The target was prephenate dehydrogenase from Paraferrimonas, possibly just one domain of it, and the starting design was a 66-residue helical minibinder.

Target sequence: MATDTVLAQIRASLQTAYRQVHDADKTLEQLGQKGHANFGKIFKADQGFTAESNRFMPYLEEVVSDYDKLAASEQLDPEQLKPLVSKLGLLLNTLAQFKQQLSGAQKSQS

Starting binder sequence: DFEEIMEHLREEVIERVPNSDNPRIRKLLKRLNRLEREYRKTGDPKLFTKFLEVFIELMEALDEED

Predicted structure:
Amino acid sequence: MATDTVLAQIRASLQTAYRQVHDADKTLEQLGQKGHANFGKIFKADQGFTAESNRFMPYLEEVVSDYDKLAASEQLDPEQLKPLVSKLGLLLNTLAQFKQQLSGAQKSQS
Amino acid sequence: DFEEIMEHLREEVIERVPNSDNPRIRKLLKRLNRLEREYRKTGDPKLFTKFLEVFIELMEALDEED
């Protein structure tokens, strides 16, 4: 079924995001323990997330909750799909930018 | 990322689209291609959402021909 194929692709993207979030949050925790950075909320209130955190995992948990509701429905409801896609896209882009900035910092230290 | 998803979903379409004369399938395929091009230009997540909706409609139309 086409719906199952779409859901499987989104699920695979969430699995990748989980690994990236886990690593990013470890890095944020280590930086905070060393006093290297002050962390505000990762996303602003007007970016579609209801979570408010200085870590990535609560935002991923919100996206996973949206995915579970979408996957439980018999159809891909556009009203459920739109916020899922928007939030997942923001999360993935921000994780990529964070990883690039972190790699640049490590490179200049070595 | 969304471009990898679109690429994989396009492969599903290619495997299932014979040389169809069906006007509905041809129109849906043209719309799918346009949405992908526009998404690659703009990064607008609304275009990716529409891409997914059109993909499902196209695959349902293909299932009806089988």
């Amino acid at each position: 079924m086409a719906t199952d194929t779409v859901l499987a692709q989104i699920r695979a993207s969430l699995q990748t995001a989980y690994r990236q979030v886990h690593d990013a949050d470890k890095t944020l925790e280590q930086l905070g323990q060393k006093g290297h950075a002050n962390f505000g909320k990762i996303f602003k209130a007007d970016q579609g997330f209801t979570a408010e955190s200085n870590r990535f995992m609560p935002y991923l948990e919100e996206v996973v909750s949206d995915y579970d509701k979408l996957a439980a429905s018999e159809q891909l409801d556009p009203e459920q799909l739109k916020p899922l896609v928007s939030k997942l896209g923001l999360l993935l882009n921000t994780l990529a930018q964070f990883k690039q900035q972190l790699s640049g910092a490590q490179k200049s230290q070595s | 990322d969304f471009e990898e998803i679109m690429e994989h979903l396009r492969e599903e379409v290619i495997e299932r689209v014979p040389n169809s004369d069906n006007p509905r399938i041809r129109k849906l395929l043209k719309r799918l291609n346009r949405l992908e091009r526009e998404y690659r230009k703009t990064g607008d997540p609304k275009l990716f959402t529409k891409f997914l909706e059109v993909f499902i409609e196209l695959m349902e139309a293909l299932d009806e021909e089988d």

The binder lay against a largely helical face of the target, using its helices 1 and 3. From helix 1, Phe2 rested on the target's Val85, Leu88 and Gly89, Ile5 and His8 met Gln9, with His8 making a hydrogen bond, and Glu12 touched Thr5. Along helix 3, Pro45, Phe48 and Thr49 covered the target's Leu81, Lys82, Val85 and Ser86, while Leu52, Phe55, Ile56 and Met59 covered Ala2, Val6, Leu76 and Leu81.

Every structure and every gain or loss described here was computed, not measured. Each variant was built on the current lead, the best design up to that point, and compared with it. Substitutions always refer to the binder.

The first variant, p.Glu12Gln, removed the charge from a helix 1 residue that touched the target's Thr5. It was predicted to perform far worse than the current lead, and it could not be placed reliably on the target. Glutamine is nearly the same size as glutamate, so the charge may have mattered, although a contact with uncharged Thr5 did not explain so large a loss.

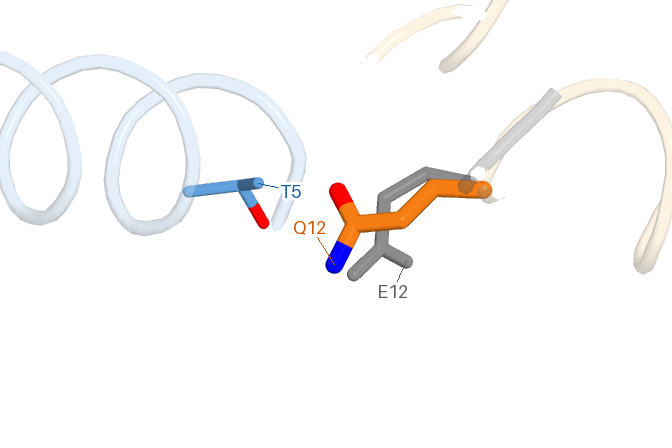
Overlay of p.Glu12Gln on the lead's pose near target Thr5, with the old side chain gray, the new one orange and target residues blue. Dashes in these pictures mark polar contacts in a single prediction; the text follows the consensus of the predictions, so the two can differ.

Next, p.Leu52Asp was paired with p.Glu53Val in helix 3. Leu52 sat against the target's Val6 and Leu81, and Glu53 only grazed Pro78. The computed verdict was a severely impaired binder, with no dependable binding geometry. Burying a carboxylate between hydrophobic side chains is costly, which made Asp52 a plausible cause, but the two substitutions were not tested separately.

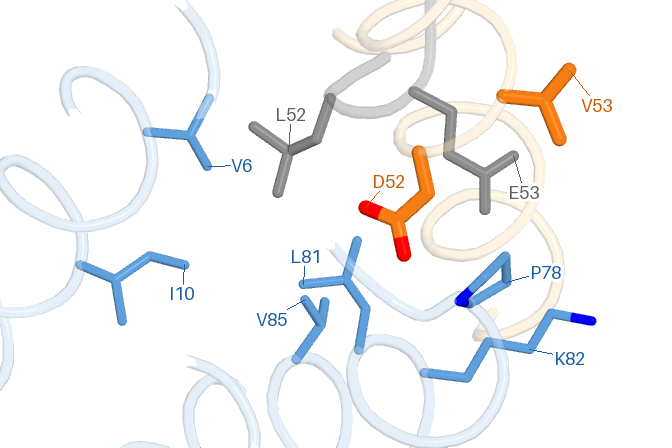
Overlay of p.Leu52Asp and p.Glu53Val on the lead's pose, with target Val6, Pro78 and Leu81.

The substitution p.Ile5Met put a longer, unbranched side chain where isoleucine had leaned on the target's Gln9. The binder's predicted hold loosened. Met5 kept Gln9 and reached Ile10, and the binder's Leu9 picked up Thr5, but Thr49 lost the target's Leu81 and Phe55 lost Ala2. The added reach seemed to come at the expense of helix 3's fit.

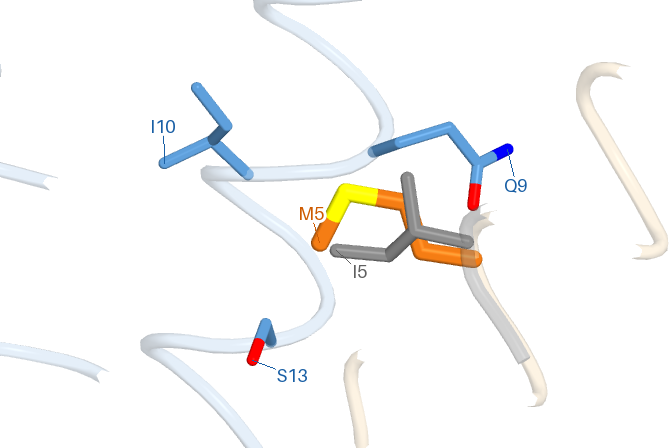
Close-up of p.Ile5Met with target Gln9, Ile10 and Ser13.

Two helix 3 residues were enlarged by p.Thr49Met and p.Ile56Trp. Thr49 had touched the target's Leu81 and Lys82, and Ile56 had touched Ala2, Val6 and Leu76. Per the model, the pair greatly impaired recognition and left the binder's position uncertain. Either larger side chain might have crowded the surface and held the helix away from it.

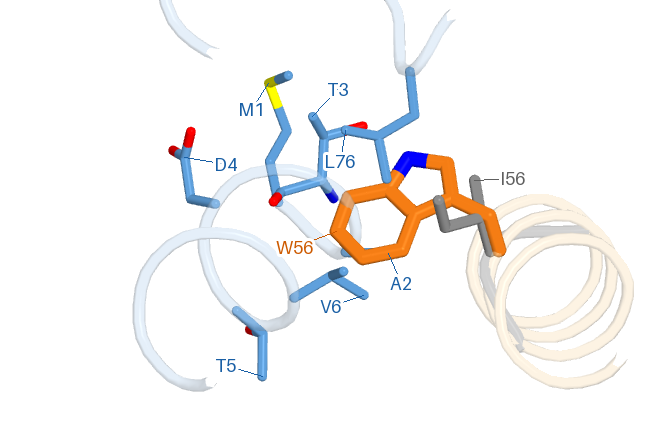
Overlay of p.Ile56Trp on the lead's pose, with target Ala2, Val6 and Leu76.

A charge reversal, p.Lys46Asp, altered a helix 3 residue that had no consistent contact with the target. Introduced into the current lead, it produced a predicted gain in binding and was carried forward. Asp46 made no regular contact either, so the interface offered no direct explanation. A negative charge near the start of a helix can stabilize it, and that may have helped here.

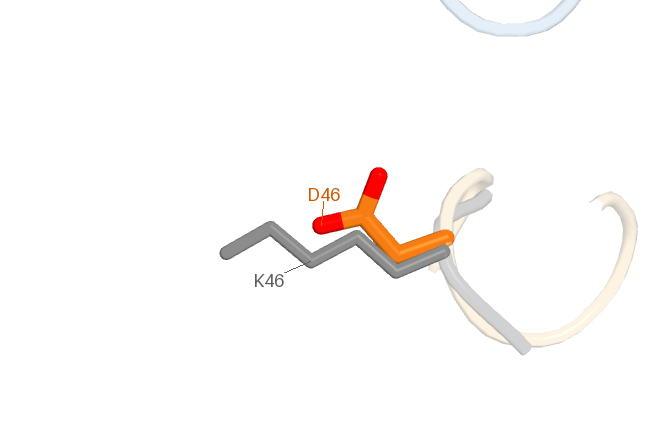
Close-up of p.Lys46Asp, with no target residue near enough to be drawn.

With p.Phe48Tyr, a hydroxyl was added to the ring that lay on the target's Val85. This variant was predicted to perform far worse than the current lead, and no trustworthy complex emerged. The hydroxyl may have lacked room, or been buried without a hydrogen-bond partner.

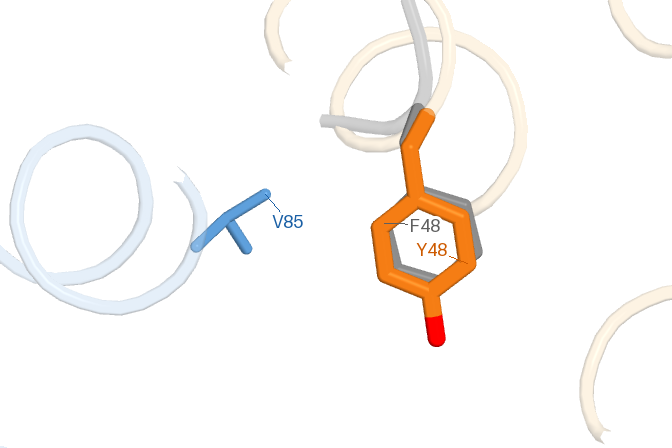
Close-up of p.Phe48Tyr with target Val85.

In helix 1, p.Phe2Ile was combined with p.Leu9Tyr. In the current lead, Phe2 spanned the target's Val85, Leu88, Gly89 and Leu92, while Leu9 brushed Thr5, Val6 and Gln9. The modelled verdict was a much weaker binder without a well-defined placement. Glycine leaves a hollow on a helix surface that an aromatic ring can cover, and isoleucine may have fallen short of it. The bulk of Tyr9 could equally have interfered.

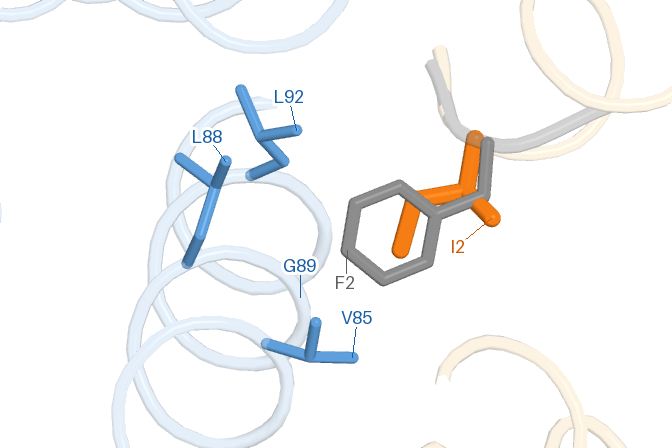
Overlay of p.Phe2Ile on the lead's pose, with target Val85, Leu88, Gly89 and Leu92.

The pair p.Leu52Ala and p.Glu53Pro changed the leucine lying on the target's Val6 and Leu81 and the glutamate at the edge of Pro78. The computed hold loosened drastically, and the binder's orientation became uncertain. Alanine would remove most of a hydrophobic contact, and proline in mid-helix breaks backbone hydrogen bonding, so either could have been responsible.

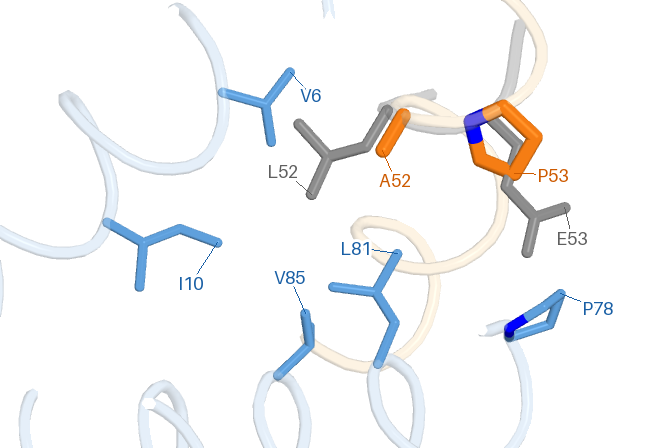
Overlay of p.Leu52Ala and p.Glu53Pro on the lead's pose, with target Val6, Pro78 and Leu81.

A smaller, polar side chain replaced the isoleucine beside the target's Gln9 in p.Ile5Thr. According to the model, this impaired recognition. The binder's Thr5 still touched Gln9 and even formed a hydrogen bond to Ser13. Such a bond must compete with water, and it apparently did not repay the lost nonpolar surface. Together with the methionine result, this suggested that isoleucine's size and shape both suited the site.

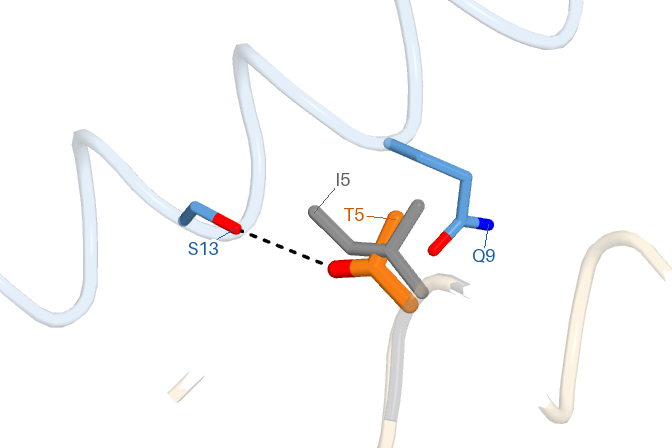
Close-up of p.Ile5Thr with target Gln9 and Ser13.

Early in helix 3, p.Pro45Val replaced a proline that sat against the target's Val85 and Ser86. It produced a predicted loss in binding. Val45 retained only Ser86, and the binder's Thr49 lost Leu81, although Leu9 gained the target's Thr5. Proline's rigid ring may have helped seat this end of the helix.

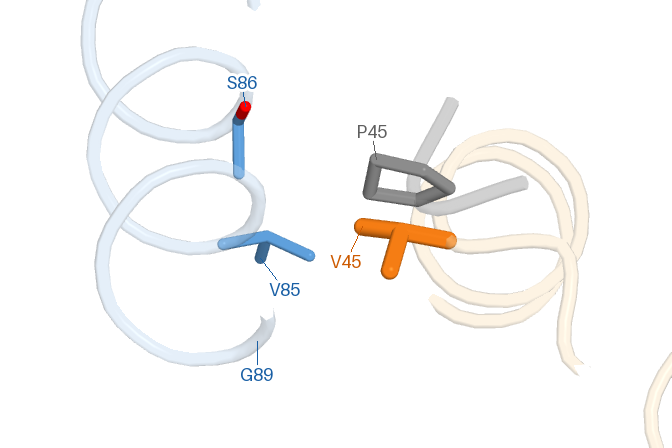
Close-up of p.Pro45Val with target Val85, Ser86 and Gly89.

Another variant joined p.His8Leu to p.Thr49Met, changing the histidine against the target's Gln9 and the threonine against Leu81 and Lys82. Its predicted performance fell far below the current lead's, with no credible docked arrangement. Leucine cannot offer Gln9 a side-chain hydrogen bond, and methionine may have been too long for position 49. Both variants carrying Met49 had fared badly, but neither isolated it.

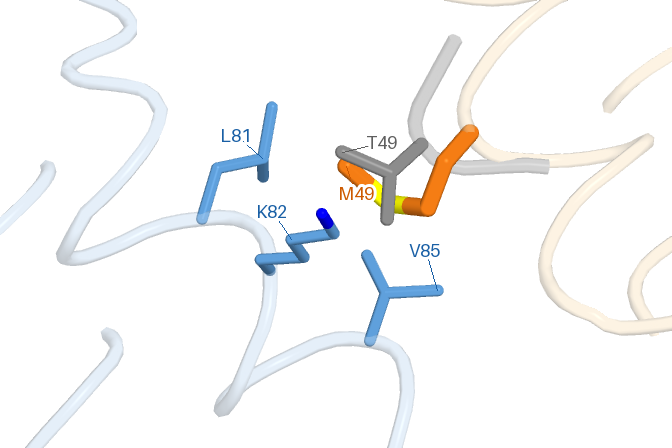
Close-up of p.Thr49Met with target Leu81, Lys82 and Val85.

The substitutions p.Pro45Ala and p.Phe55Val trimmed two well-separated parts of helix 3. Pro45 had met the target's Val85 and Ser86, and Phe55 had covered Ala2 and Val6. The computed verdict was a badly impaired binder whose position could not be settled. Losing the proline's rigidity and the ring's reach may have weakened both contact points at once.

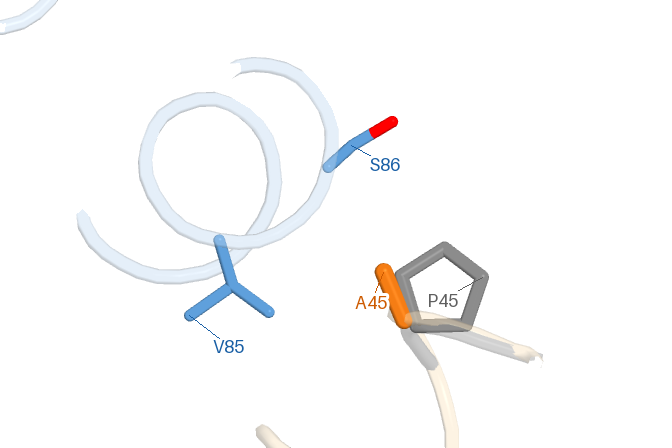
Overlay of p.Pro45Ala on the lead's pose, with target Val85 and Ser86.

In p.Glu53Asp, the acidic side chain that grazed the target's Pro78 was shortened by one carbon. The predicted hold loosened sharply. Asp53 made only a glancing contact with Leu81, a shift too small to explain the result. Aspartate favors helices less than glutamate does, and it may also have held its charge awkwardly close to these nonpolar target residues.

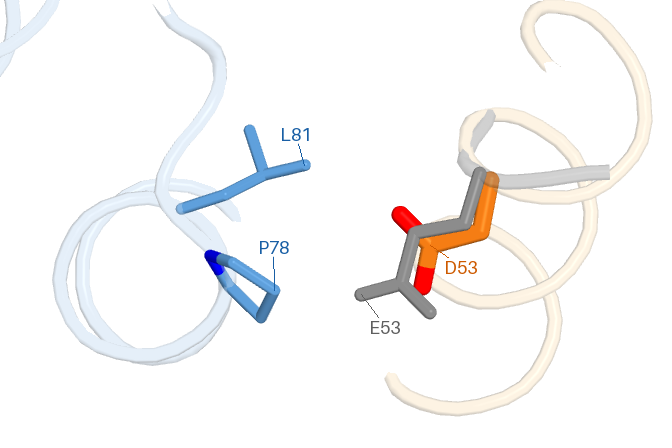
Close-up of p.Glu53Asp with target Pro78 and Leu81.

Two aromatic rings gave way to aliphatic side chains in p.Phe2Val and p.Phe55Leu. Phe2 had lain across the target's Val85, Leu88, Gly89 and Leu92, and Phe55 across Ala2 and Val6. In the model, recognition was greatly impaired and no reliable complex formed. Both replacements were still hydrophobic, which suggested that size or flatness mattered at one site or both.

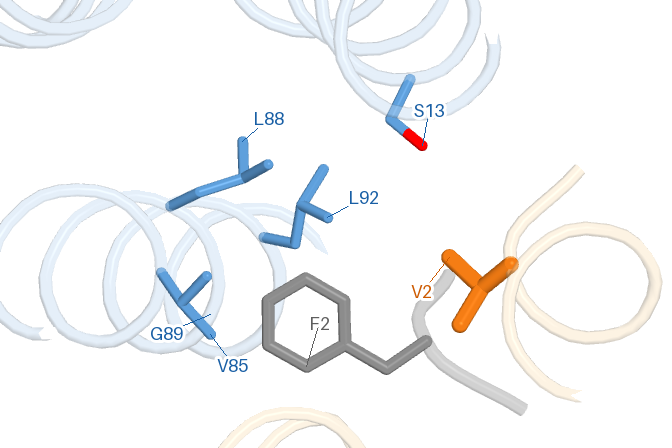
Close-up of p.Phe2Val with target Val85, Leu88, Gly89 and Leu92.

Neighboring residues were reduced by p.Phe55Ile and p.Ile56Val. Phe55 touched the target's Ala2 and Val6, and Ile56 touched those two plus Thr3 and Leu76. The pair produced a large predicted loss in binding and left the placement unresolved. Shrinking both probably uncovered too much of this patch. Every variant lacking Phe55 had now done poorly, though always with a second substitution present.

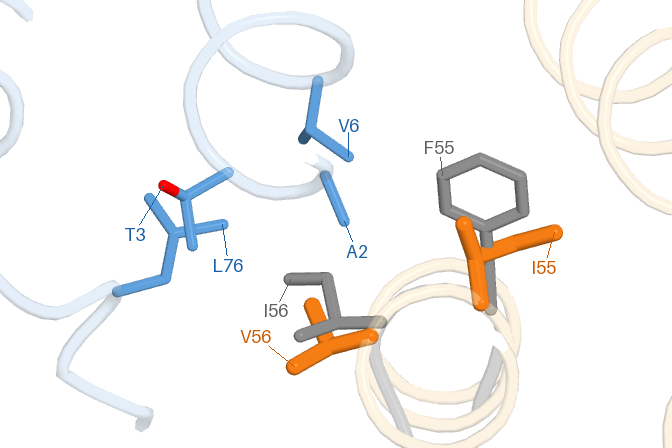
Overlay of p.Phe55Ile and p.Ile56Val on the lead's pose, with target Ala2, Thr3, Val6 and Leu76.

The next variant carried p.His8Asn and p.Glu60Asp. In the current lead, His8 rested on the target's Gln9 without the hydrogen bond seen at the start, and Glu60 had no lasting target contact. The variant was predicted to outperform the current lead, and both substitutions were kept. Asn8 touched Gln9 and hydrogen-bonded to it, while Asp60 stayed clear of the target. Pairing two amides was a plausible source of the gain, but a contribution from Asp60 could not be excluded.

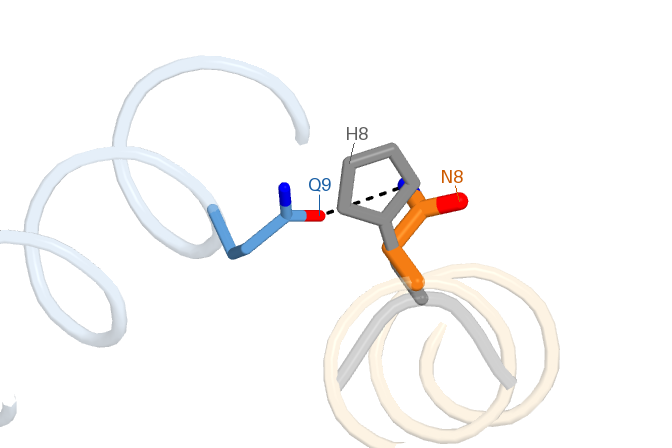
Close-up of p.His8Asn with target Gln9.

Then p.Glu53Met was combined with p.Ile56Val. Glu53 had merely skimmed the target's Pro78, whereas Ile56 contacted Ala2, Val6 and Leu76. The computed verdict was an improved binder, which became the current lead. Met53 lay across Leu76, Pro78 and Leu81, and Val56 kept only Ala2. A long, flexible, nonpolar side chain probably suited that patch better than an acid, and it took over the Leu76 contact. Whether Val56 helped or was simply tolerated remained unknown.

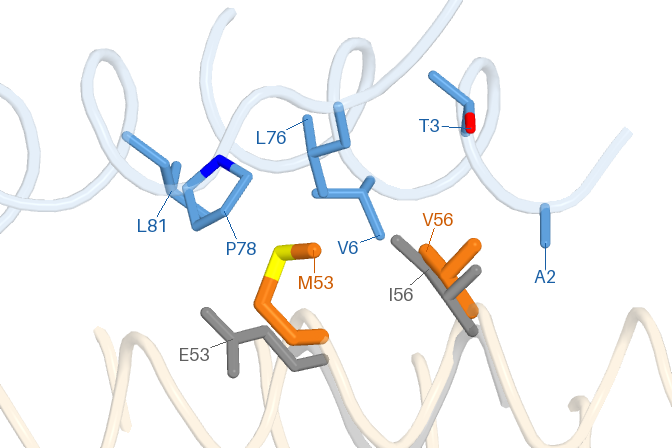
Close-up of p.Glu53Met and p.Ile56Val with target Ala2, Val6, Leu76, Pro78 and Leu81.

A further variant paired p.Ile5Thr with p.Phe48Val, shrinking the residues against the target's Gln9 and Val85, respectively. The predicted hold loosened. Both new side chains kept those partners, and the binder's Leu9 gained the target's Thr5, but the Ser13 hydrogen bond seen earlier was absent. Smaller side chains probably buried less surface. Since p.Ile5Thr had already been unfavorable alone, the loss could not be assigned to Val48.

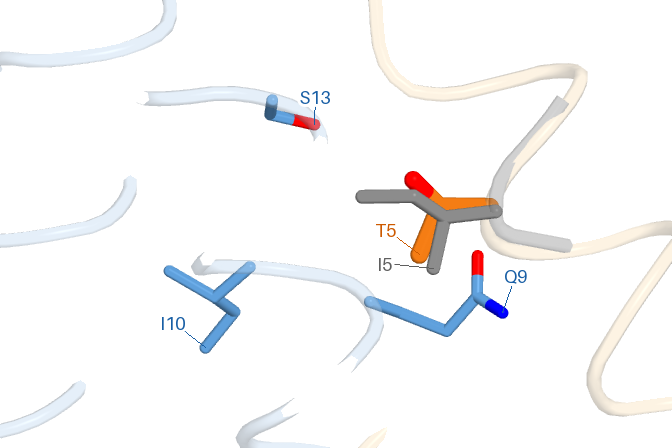
Close-up of p.Ile5Thr with target Gln9, Ile10 and Ser13.

The best design overall carried p.His8Asn, p.Lys46Asp, p.Glu53Met, p.Ile56Val and p.Glu60Asp. It was predicted to bind far better than the starting design, and its interface was modelled with confidence.

Final binder sequence: DFEEIMENLREEVIERVPNSDNPRIRKLLKRLNRLEREYRKTGDPDLFTKFLMVFVELMDALDEED

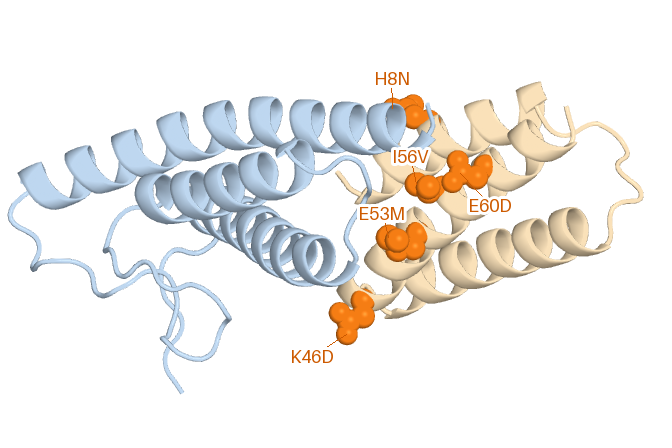
The whole final complex, with the target pale blue, the binder pale orange and the side chains that differ from the start as orange spheres.

For this target, the predictions favored a closely fitted hydrophobic face on helix 3. Pro45 and Phe48 met the target around Val85, compact Thr49 met Leu81 and Lys82, and Leu52 bridged Val6 and Leu81. Phe55, Val56 and Met59 gathered around Ala2, while flexible, nonpolar Met53 extended the interface over Leu76 and Pro78. On helix 1, they favored an aromatic ring at position 2 over the target's Gly89, isoleucine at 5, a small hydrogen-bonding amide at 8 facing Gln9, and glutamate at 12. Away from the interface, aspartate was preferred at 46 and accepted at 60.

The clearest things to avoid, each computed alone, were glutamine at 12, tyrosine at 48 and aspartate at 53, followed by methionine or threonine at 5 and valine at 45. Paired substitutions argued less directly against shrinking Phe2, Leu52 or Phe55, adding bulk at 9, 49 or 56, and placing a charge at 52 or a proline at 53.